The site on this NAD(P)-binding protein from leotiomyceta poses a mixed chemical problem. It is built mostly from loops, which set positively charged arginines and exposed backbone groups beside small nonpolar patches, so a binder has to accommodate charge, hydrogen bonding and close packing together. The binder here is a 124-residue nanobody. Every structure and every effect on binding described below is a computed prediction, and none has been measured.

Target sequence: MSSSTPLVILCTGASRGIGFAIIQALASHPRTAGASFLLGCRSADKGKTAIDELRASKGITSSIEPVVLDVTSDESIRGALELVQRLYGRLDVLINNAGYAAIPSASEYSDWRDIYAKVYETNVTSVALMMQNFLPLLRKSTGTIINISSARGSAGLASGGALPPTVSVPYSVSKAALNMLTIETSRQVENQNVEFQLVSPGHCKTAFNGYRGTRDPLEGANVVVELVVARKSKYKNAGFWETRGASMDLVEIPW

Starting nanobody: EVQLVESGGGVVQPGRSLRLSCAASGFTFSSSIMHWVRQAPGKGLEWIGNISTGSSTNYNPSLKSLVTISRDDSTNTLYLQMNSLRAEDTAIYYCARDNFDPENYDGGFDPDSWGKGTLVTVSS

Co-folded model of the target and the binder:
Amino acid sequence: MSSSTPLVILCTGASRGIGFAIIQALASHPRTAGASFLLGCRSADKGKTAIDELRASKGITSSIEPVVLDVTSDESIRGALELVQRLYGRLDVLINNAGYAAIPSASEYSDWRDIYAKVYETNVTSVALMMQNFLPLLRKSTGTIINISSARGSAGLASGGALPPTVSVPYSVSKAALNMLTIETSRQVENQNVEFQLVSPGHCKTAFNGYRGTRDPLEGANVVVELVVARKSKYKNAGFWETRGASMDLVEIPW
Amino acid sequence: EVQLVESGGGVVQPGRSLRLSCAASGFTFSSSIMHWVRQAPGKGLEWIGNISTGSSTNYNPSLKSLVTISRDDSTNTLYLQMNSLRAEDTAIYYCARDNFDPENYDGGFDPDSWGKGTLVTVSS
């Protein structure tokens, strides 16, 4: 981070949870503390609350602006793009974190079609449209897209028995689909100067490592922070990454 | 406040079966994913399985043939049926509620409330 132009970073679903932790961690990091952050949120009120919390934190002096953004609404995506263009005229990092999971009923299938559709809409279709809309800005900046996937999207881990059975088949399928979407988008000739990466926040416990519920969002943010702050070309394009515990060392997840 | 109380533990002979119960209060049980987990003496936690809101079950593959998880939403009770018990099944058995969040989910399990456990001793 020695650029004369401050980075502009947009994270979707950032008013709470992992998305909030990503902005918190980047805003606190020496290499990105000078960046301008766009906190994507579906509710202006929740976005304001999240920003007030971040601004009250010691060591966070970054510019943080809310972007009201429902990734399932084409009008909302266009509005967010127009806002980013008007405020900054650039985007350097797009973090697609907004996601959705649900557990289909086991016995009656009555909710299956609606649940599968909603999960795929949020986790796959919305990301495709977010990338389509923001790629022109990212191409100009030689920017980066980080798509928040999950180890649940790894067919290798699932079929090899390294993960406990999922409670949400549609979620796992959606993350595998997101992986392929990201790979194929990165292979389009017009996108060759944009870096694409997939991450898992690292909260999936394997059946063989114990099943402690750890919901430390800051540990889940570590993989994103490393990908954002690392020098270009340190990591292969369109990789699938996690960290081990609190380590900042990236480990590749099998497809 | 969430409370989970396991019962039904005790000393059993190898080859016998045992049914554990977990009484739940302080939350909407029928809307919750529930887990059974055990800890053998001197060992780490071992996940046994879970049961979803639709009563669909998932099991640790190494234990799948030995256990059955069920729930009774009318009595807010979770059950663990264990069959053909062996000495290595001696453990403290815990029930736990998963902190599932549709909009902040990463594919993992996140138990946010645990019972105190019930001791099962399989003694030859």

The starting nanobody engages the target mainly through CDR3, its third complementarity-determining loop, with support from CDR1, CDR2 and the framework. Each mutant is made from and compared with the reference, the best design up to that point.

Under the replacement of binder Asp110 by Pro, the interface is predicted to become much weaker. This CDR3 aspartate lies against target Arg215 and forms a salt bridge with it, whereas the mutant cannot be placed reliably on the target. Proline removes the charge and restricts the backbone, and either change could be responsible.

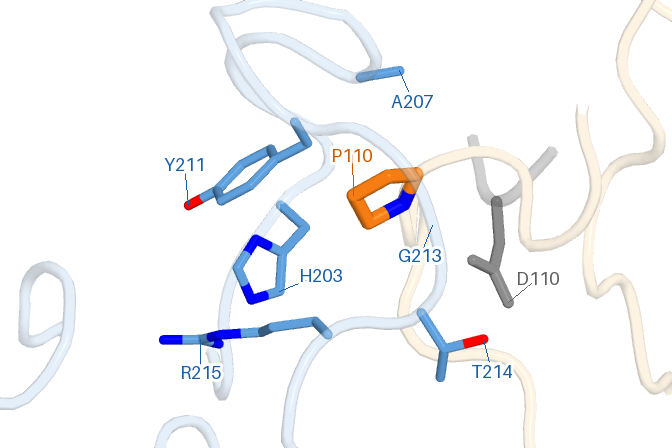
Binder Asp110 to Pro, with the old side chain in gray, the new one in orange and target residues, including Thr214 and Arg215, in blue. Each close-up shows one of several predicted models, with close polar atoms joined by dashes; the text counts only contacts that most of the models share.

Computed for Thr53 to Pro in CDR2: tighter binding. Neither residue holds a steady contact with the target, and binder Asp106 loses its contacts with target Pro201 and His203, so the contacts do not explain the gain. Proline may favor a useful CDR2 conformation. This mutant becomes the reference.

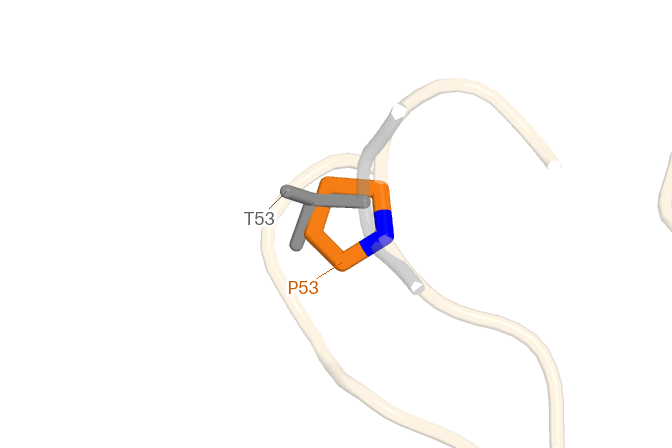
Binder Thr53 to Pro, with no target residue near enough to be drawn.

Gly107 to His in the binder's CDR3 greatly weakens predicted binding. The glycine backbone hydrogen-bonds to target Arg152, and with histidine no dependable bound arrangement emerges. The ring may lack room, or the loop may need backbone angles that glycine adopts most easily.

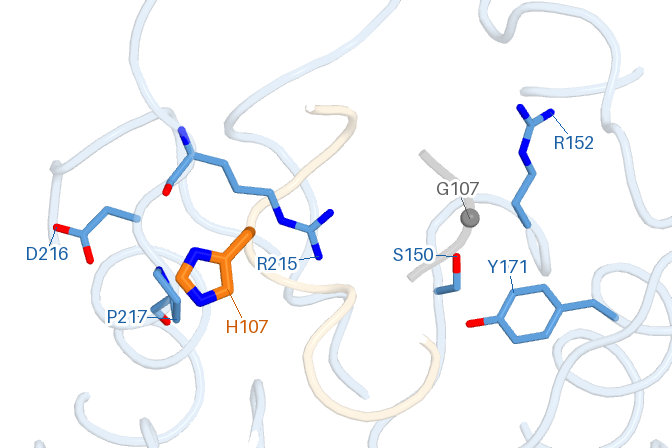
Binder Gly107 to His, overlaid on the reference pose near target Ser150, Arg152 and Tyr171.

For the Gly107 to Met mutant, modelled binding deteriorates sharply. The backbone bond to target Arg152 again gives way to an uncertain placement. Since a flexible, nonpolar side chain fails as the ring does, the difficulty probably lies in adding a side chain here.

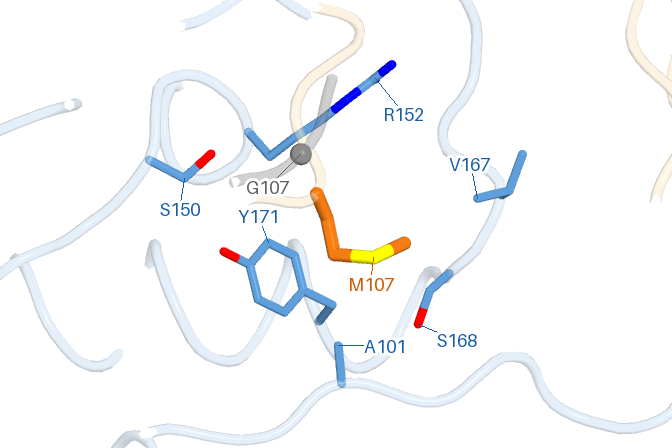
Binder Gly107 to Met, beside target Arg152, Val167 and Tyr171.

If Phe100 to Ala is introduced in CDR3, the predicted result is severe impairment. The binder's ring rests on target Ala101 and Ile103, and without it the complex is poorly defined. A methyl group is presumably too small to cover this nonpolar patch.

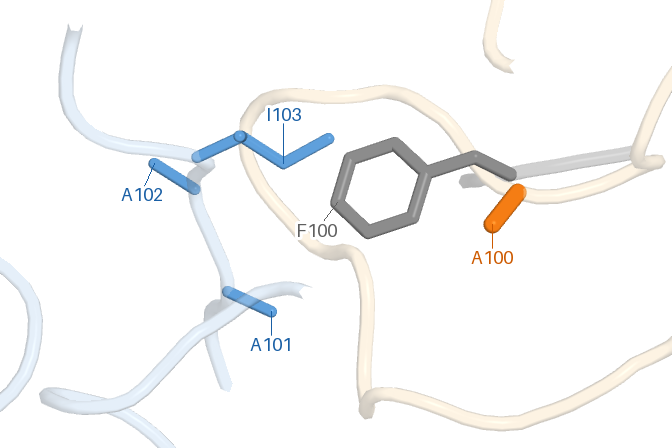
Binder Phe100 to Ala, overlaid on the reference pose at target Ala101, Ala102 and Ile103.

Under Asp101 to Glu together with Pro102 to Thr, both in CDR3, the interface is expected to become much weaker. Binder Asp101 forms a salt bridge with target Arg16, while Pro102 lies against target Tyr100 and shares a backbone hydrogen bond with target Ala101. The mutant has no convincing binding mode. A longer acid or a looser backbone could disturb this arrangement, but the two effects cannot be separated.

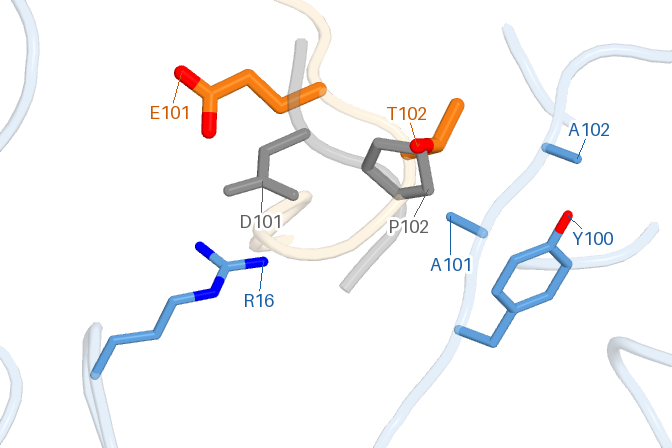
Binder Asp101 to Glu and Pro102 to Thr, with target Arg16, Tyr100 and Ala101.

Computed for binder Asp110 to Tyr: tighter binding. Tyrosine gives up the salt bridge with target Arg215 but still lies against that residue, and it adds a hydrogen bond to the backbone of target His203. Elsewhere, binder Trp47, Asn58 and Phe109 gain contacts with target Phe208, Thr166 and Val167, respectively, while binder Pro111 leaves target Tyr211. The new interactions apparently outweigh the lost charge pair. Tyr110 joins Pro53 in the reference.

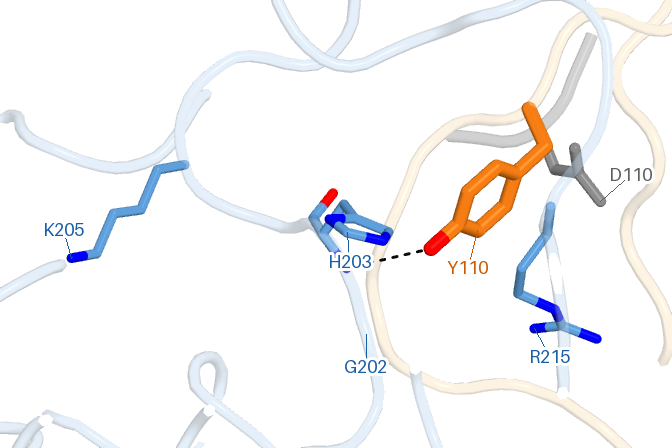
Binder Asp110 to Tyr, near target Gly202, His203 and Arg215.

Asn58 to Asp in CDR2, combined with Asp106 to Ile in CDR3, greatly weakens computed binding. Binder Asn58 touches target Pro165 and hydrogen-bonds to the backbone of target Thr166. Binder Asp106 pairs with target Arg215, lies on target Gly202 and bonds through its backbone to target Ser150. No reliable complex remains. Losing an acid beside an arginine is a plausible cause, although the replacement at 58 may also contribute.

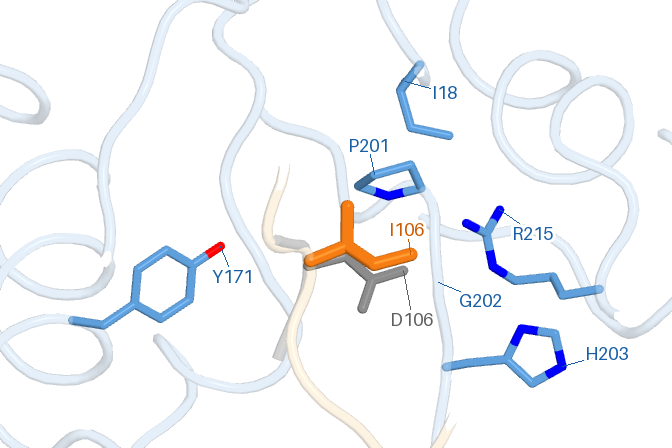
Binder Asp106 to Ile, among target Pro201, Gly202, His203 and Arg215.

For the CDR3 mutant carrying Asn104 to Gln and Phe109 to Asp, predicted binding deteriorates sharply. Binder Asn104 fits against target Gly17 and hydrogen-bonds to the backbone of target Ile18, while binder Phe109 covers target Pro164 and Val167. The mutant's position on the target is unresolved. A longer amide might miss its partner, and a carboxylate would be poorly suited to the nonpolar patch, but neither is tested alone.

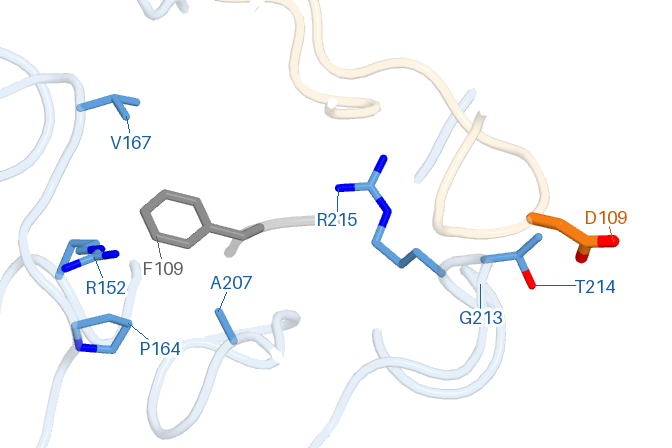
Binder Phe109 to Asp, overlaid on the reference pose near target Pro164, Val167 and Ala207.

If Phe109 to Tyr and Tyr110 to Asp are introduced in the binder, the computed verdict is improvement. Tyr109 keeps the contact with target Pro164, exchanges target Val167 for Ala207 and Phe208, and hydrogen-bonds to the backbone of target Pro165. The restored Asp110 only grazes target Gly213, Thr214 and Arg215, and the hydrogen bonds to target His203 and Thr166 are lost. The contacts suggest a benefit from a ring that can also hydrogen-bond at 109, though no mutant isolates it. The reference now differs from the start by Pro53 and Tyr109.

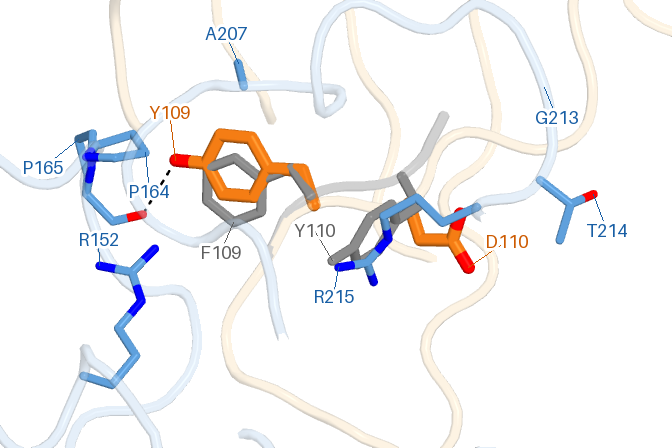
Binder Phe109 to Tyr and Tyr110 to Asp, with target Pro164, Pro165, Ala207 and Arg215.

Under the replacement of binder Asp110 by Ile, the modelled interface becomes much weaker. An already faint contact shrinks to target Gly213 alone, and binder Pro111 regains target Tyr211, changes that hardly account for so large a loss. Isoleucine, like proline, is nonpolar and limits backbone freedom, which may distinguish both from aspartate and tyrosine here.

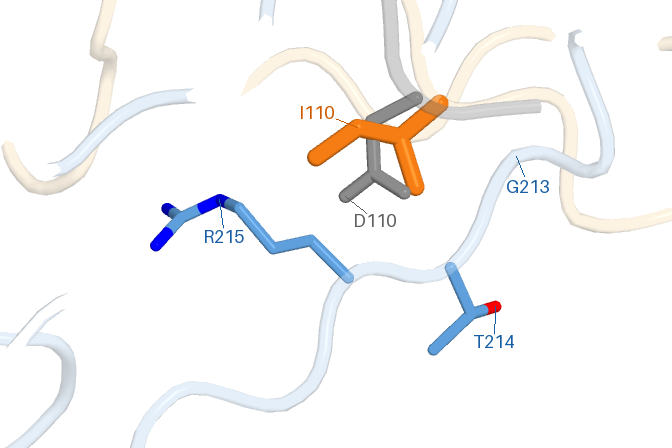
Binder Asp110 to Ile, beside target Gly213, Thr214 and Arg215.

Computed for Ser52 to Arg in CDR2 with Asp112 to Tyr in CDR3: weaker binding. Binder residue 52 merely brushes target Ile103 and Val167 in either form. Binder residue 112 goes from skimming target Thr214 to resting on target Leu163 and Pro164, and the nanobody sits differently on the target. The new packing may come at the expense of the overall fit, but the loss cannot be assigned to either replacement.

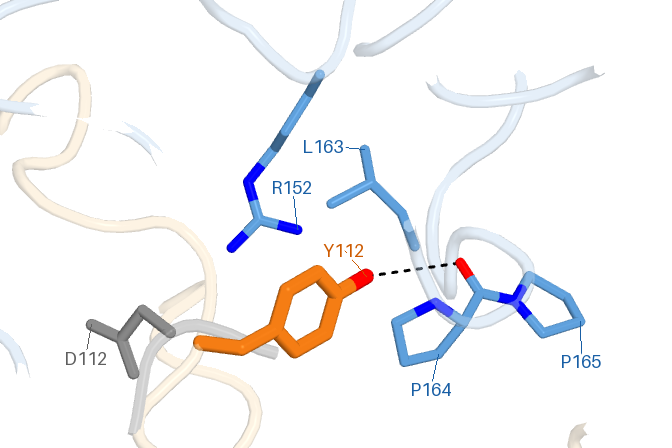
Binder Asp112 to Tyr, with the reference binder overlaid on the new pose near target Leu163, Pro164 and Pro165.

Ile33 to Tyr in the binder's CDR1 greatly weakens predicted binding. Isoleucine nestles against target Ile103 and Val167, whereas tyrosine yields no trustworthy complex. The longer ring with its polar tip probably does not fit against these aliphatic side chains.

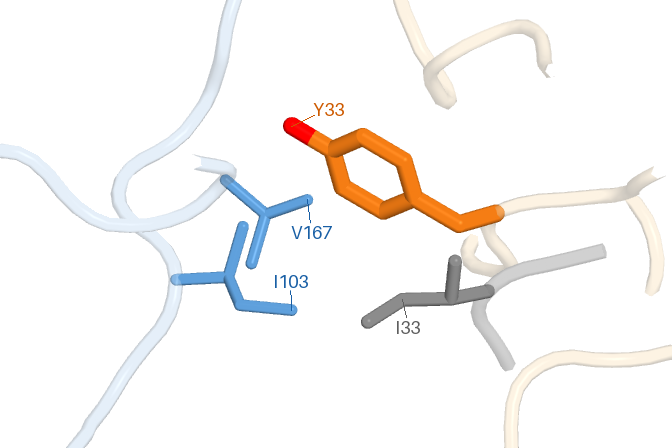
Binder Ile33 to Tyr, facing target Ile103 and Val167.

For the mutant carrying Pro53 to Ser in CDR2 and Tyr105 to Phe in CDR3, binding is expected to deteriorate. Binder Phe105 preserves the packing against target Ala101 and Tyr171 and the backbone hydrogen bond to the latter, and residue 53 remains marginal to the interface. Binder Tyr109 loses target Pro164 but bonds to the backbone of target Val167, while binder Leu45 and Asn99 gain contacts. These shifts give no clear explanation, and the cost could lie in losing the proline's rigidity, the tyrosine's hydroxyl or both.

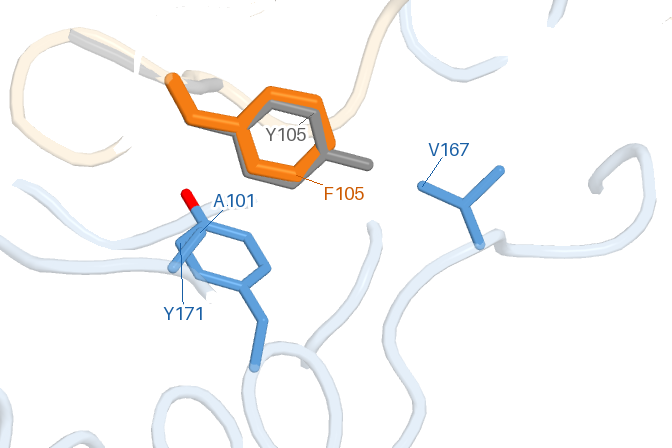
Binder Tyr105 to Phe, with target Ala101, Val167 and Tyr171.

If Asn58 to His and Gly107 to Asn are introduced in the binder, the prediction is severe impairment. In the reference, Asn58 touches target Pro165 and the Gly107 backbone bonds to target Arg152, but the mutant cannot be positioned with confidence. This agrees with the other replacements of Gly107, although a contribution from His58 cannot be excluded.

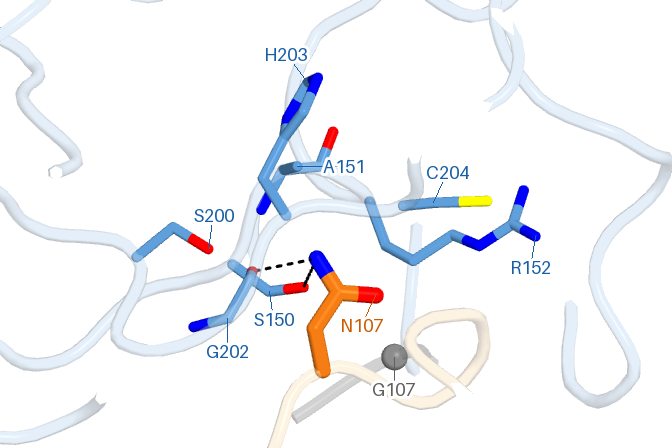
Binder Gly107 to Asn, near target Ser150, Arg152 and Gly202.

The best design of the series carries Thr53 to Pro and Phe109 to Tyr, with the original aspartate at 110, and its predicted binding is far better than that of the start.

Final nanobody: EVQLVESGGGVVQPGRSLRLSCAASGFTFSSSIMHWVRQAPGKGLEWIGNISPGSSTNYNPSLKSLVTISRDDSTNTLYLQMNSLRAEDTAIYYCARDNFDPENYDGGYDPDSWGKGTLVTVSS

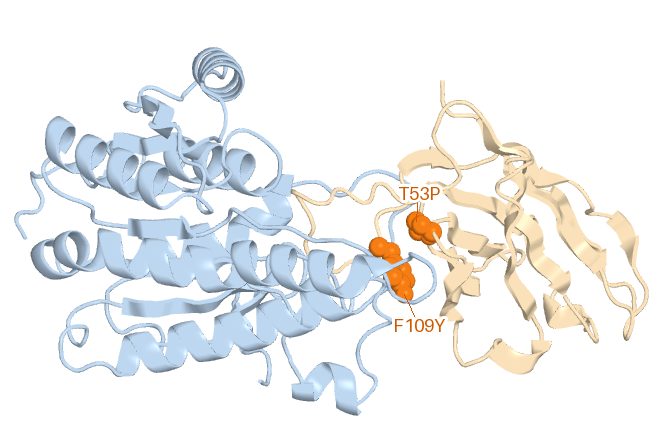
The whole final complex, with the target in pale blue, the binder in pale orange and the side chains that differ from the start, Pro53 and Tyr109, as orange spheres.

The predictions favor a binder whose CDR3 answers the target's arginines with acids: Asp101 and Glu103 at target Arg16, Glu103 also at target Arg42, and Asp106 at target Arg215. Binder Pro102, Asn104 and Tyr105 add packing and hydrogen bonds involving the backbone, although all these roles rest on modelled contacts and, at most, paired replacements. Single replacements support the binder's aromatic Phe100 over target Ala101 and Ile103, its aliphatic Ile33 against target Ile103 and Val167, and its glycine at 107 beside target Arg152.

The best-ranked combination also has proline at binder position 53 and tyrosine at 109, whose ring meets target Pro164, Ala207 and Phe208. Binder position 110 accepts aspartate or tyrosine, with tyrosine preferred when Phe109 is its neighbor. The predictions disfavor side chains at 107, truncation at 100, a bulky ring at 33, and proline or isoleucine at 110. With less certainty, they also argue against removing the acid at 106 or placing one at 109.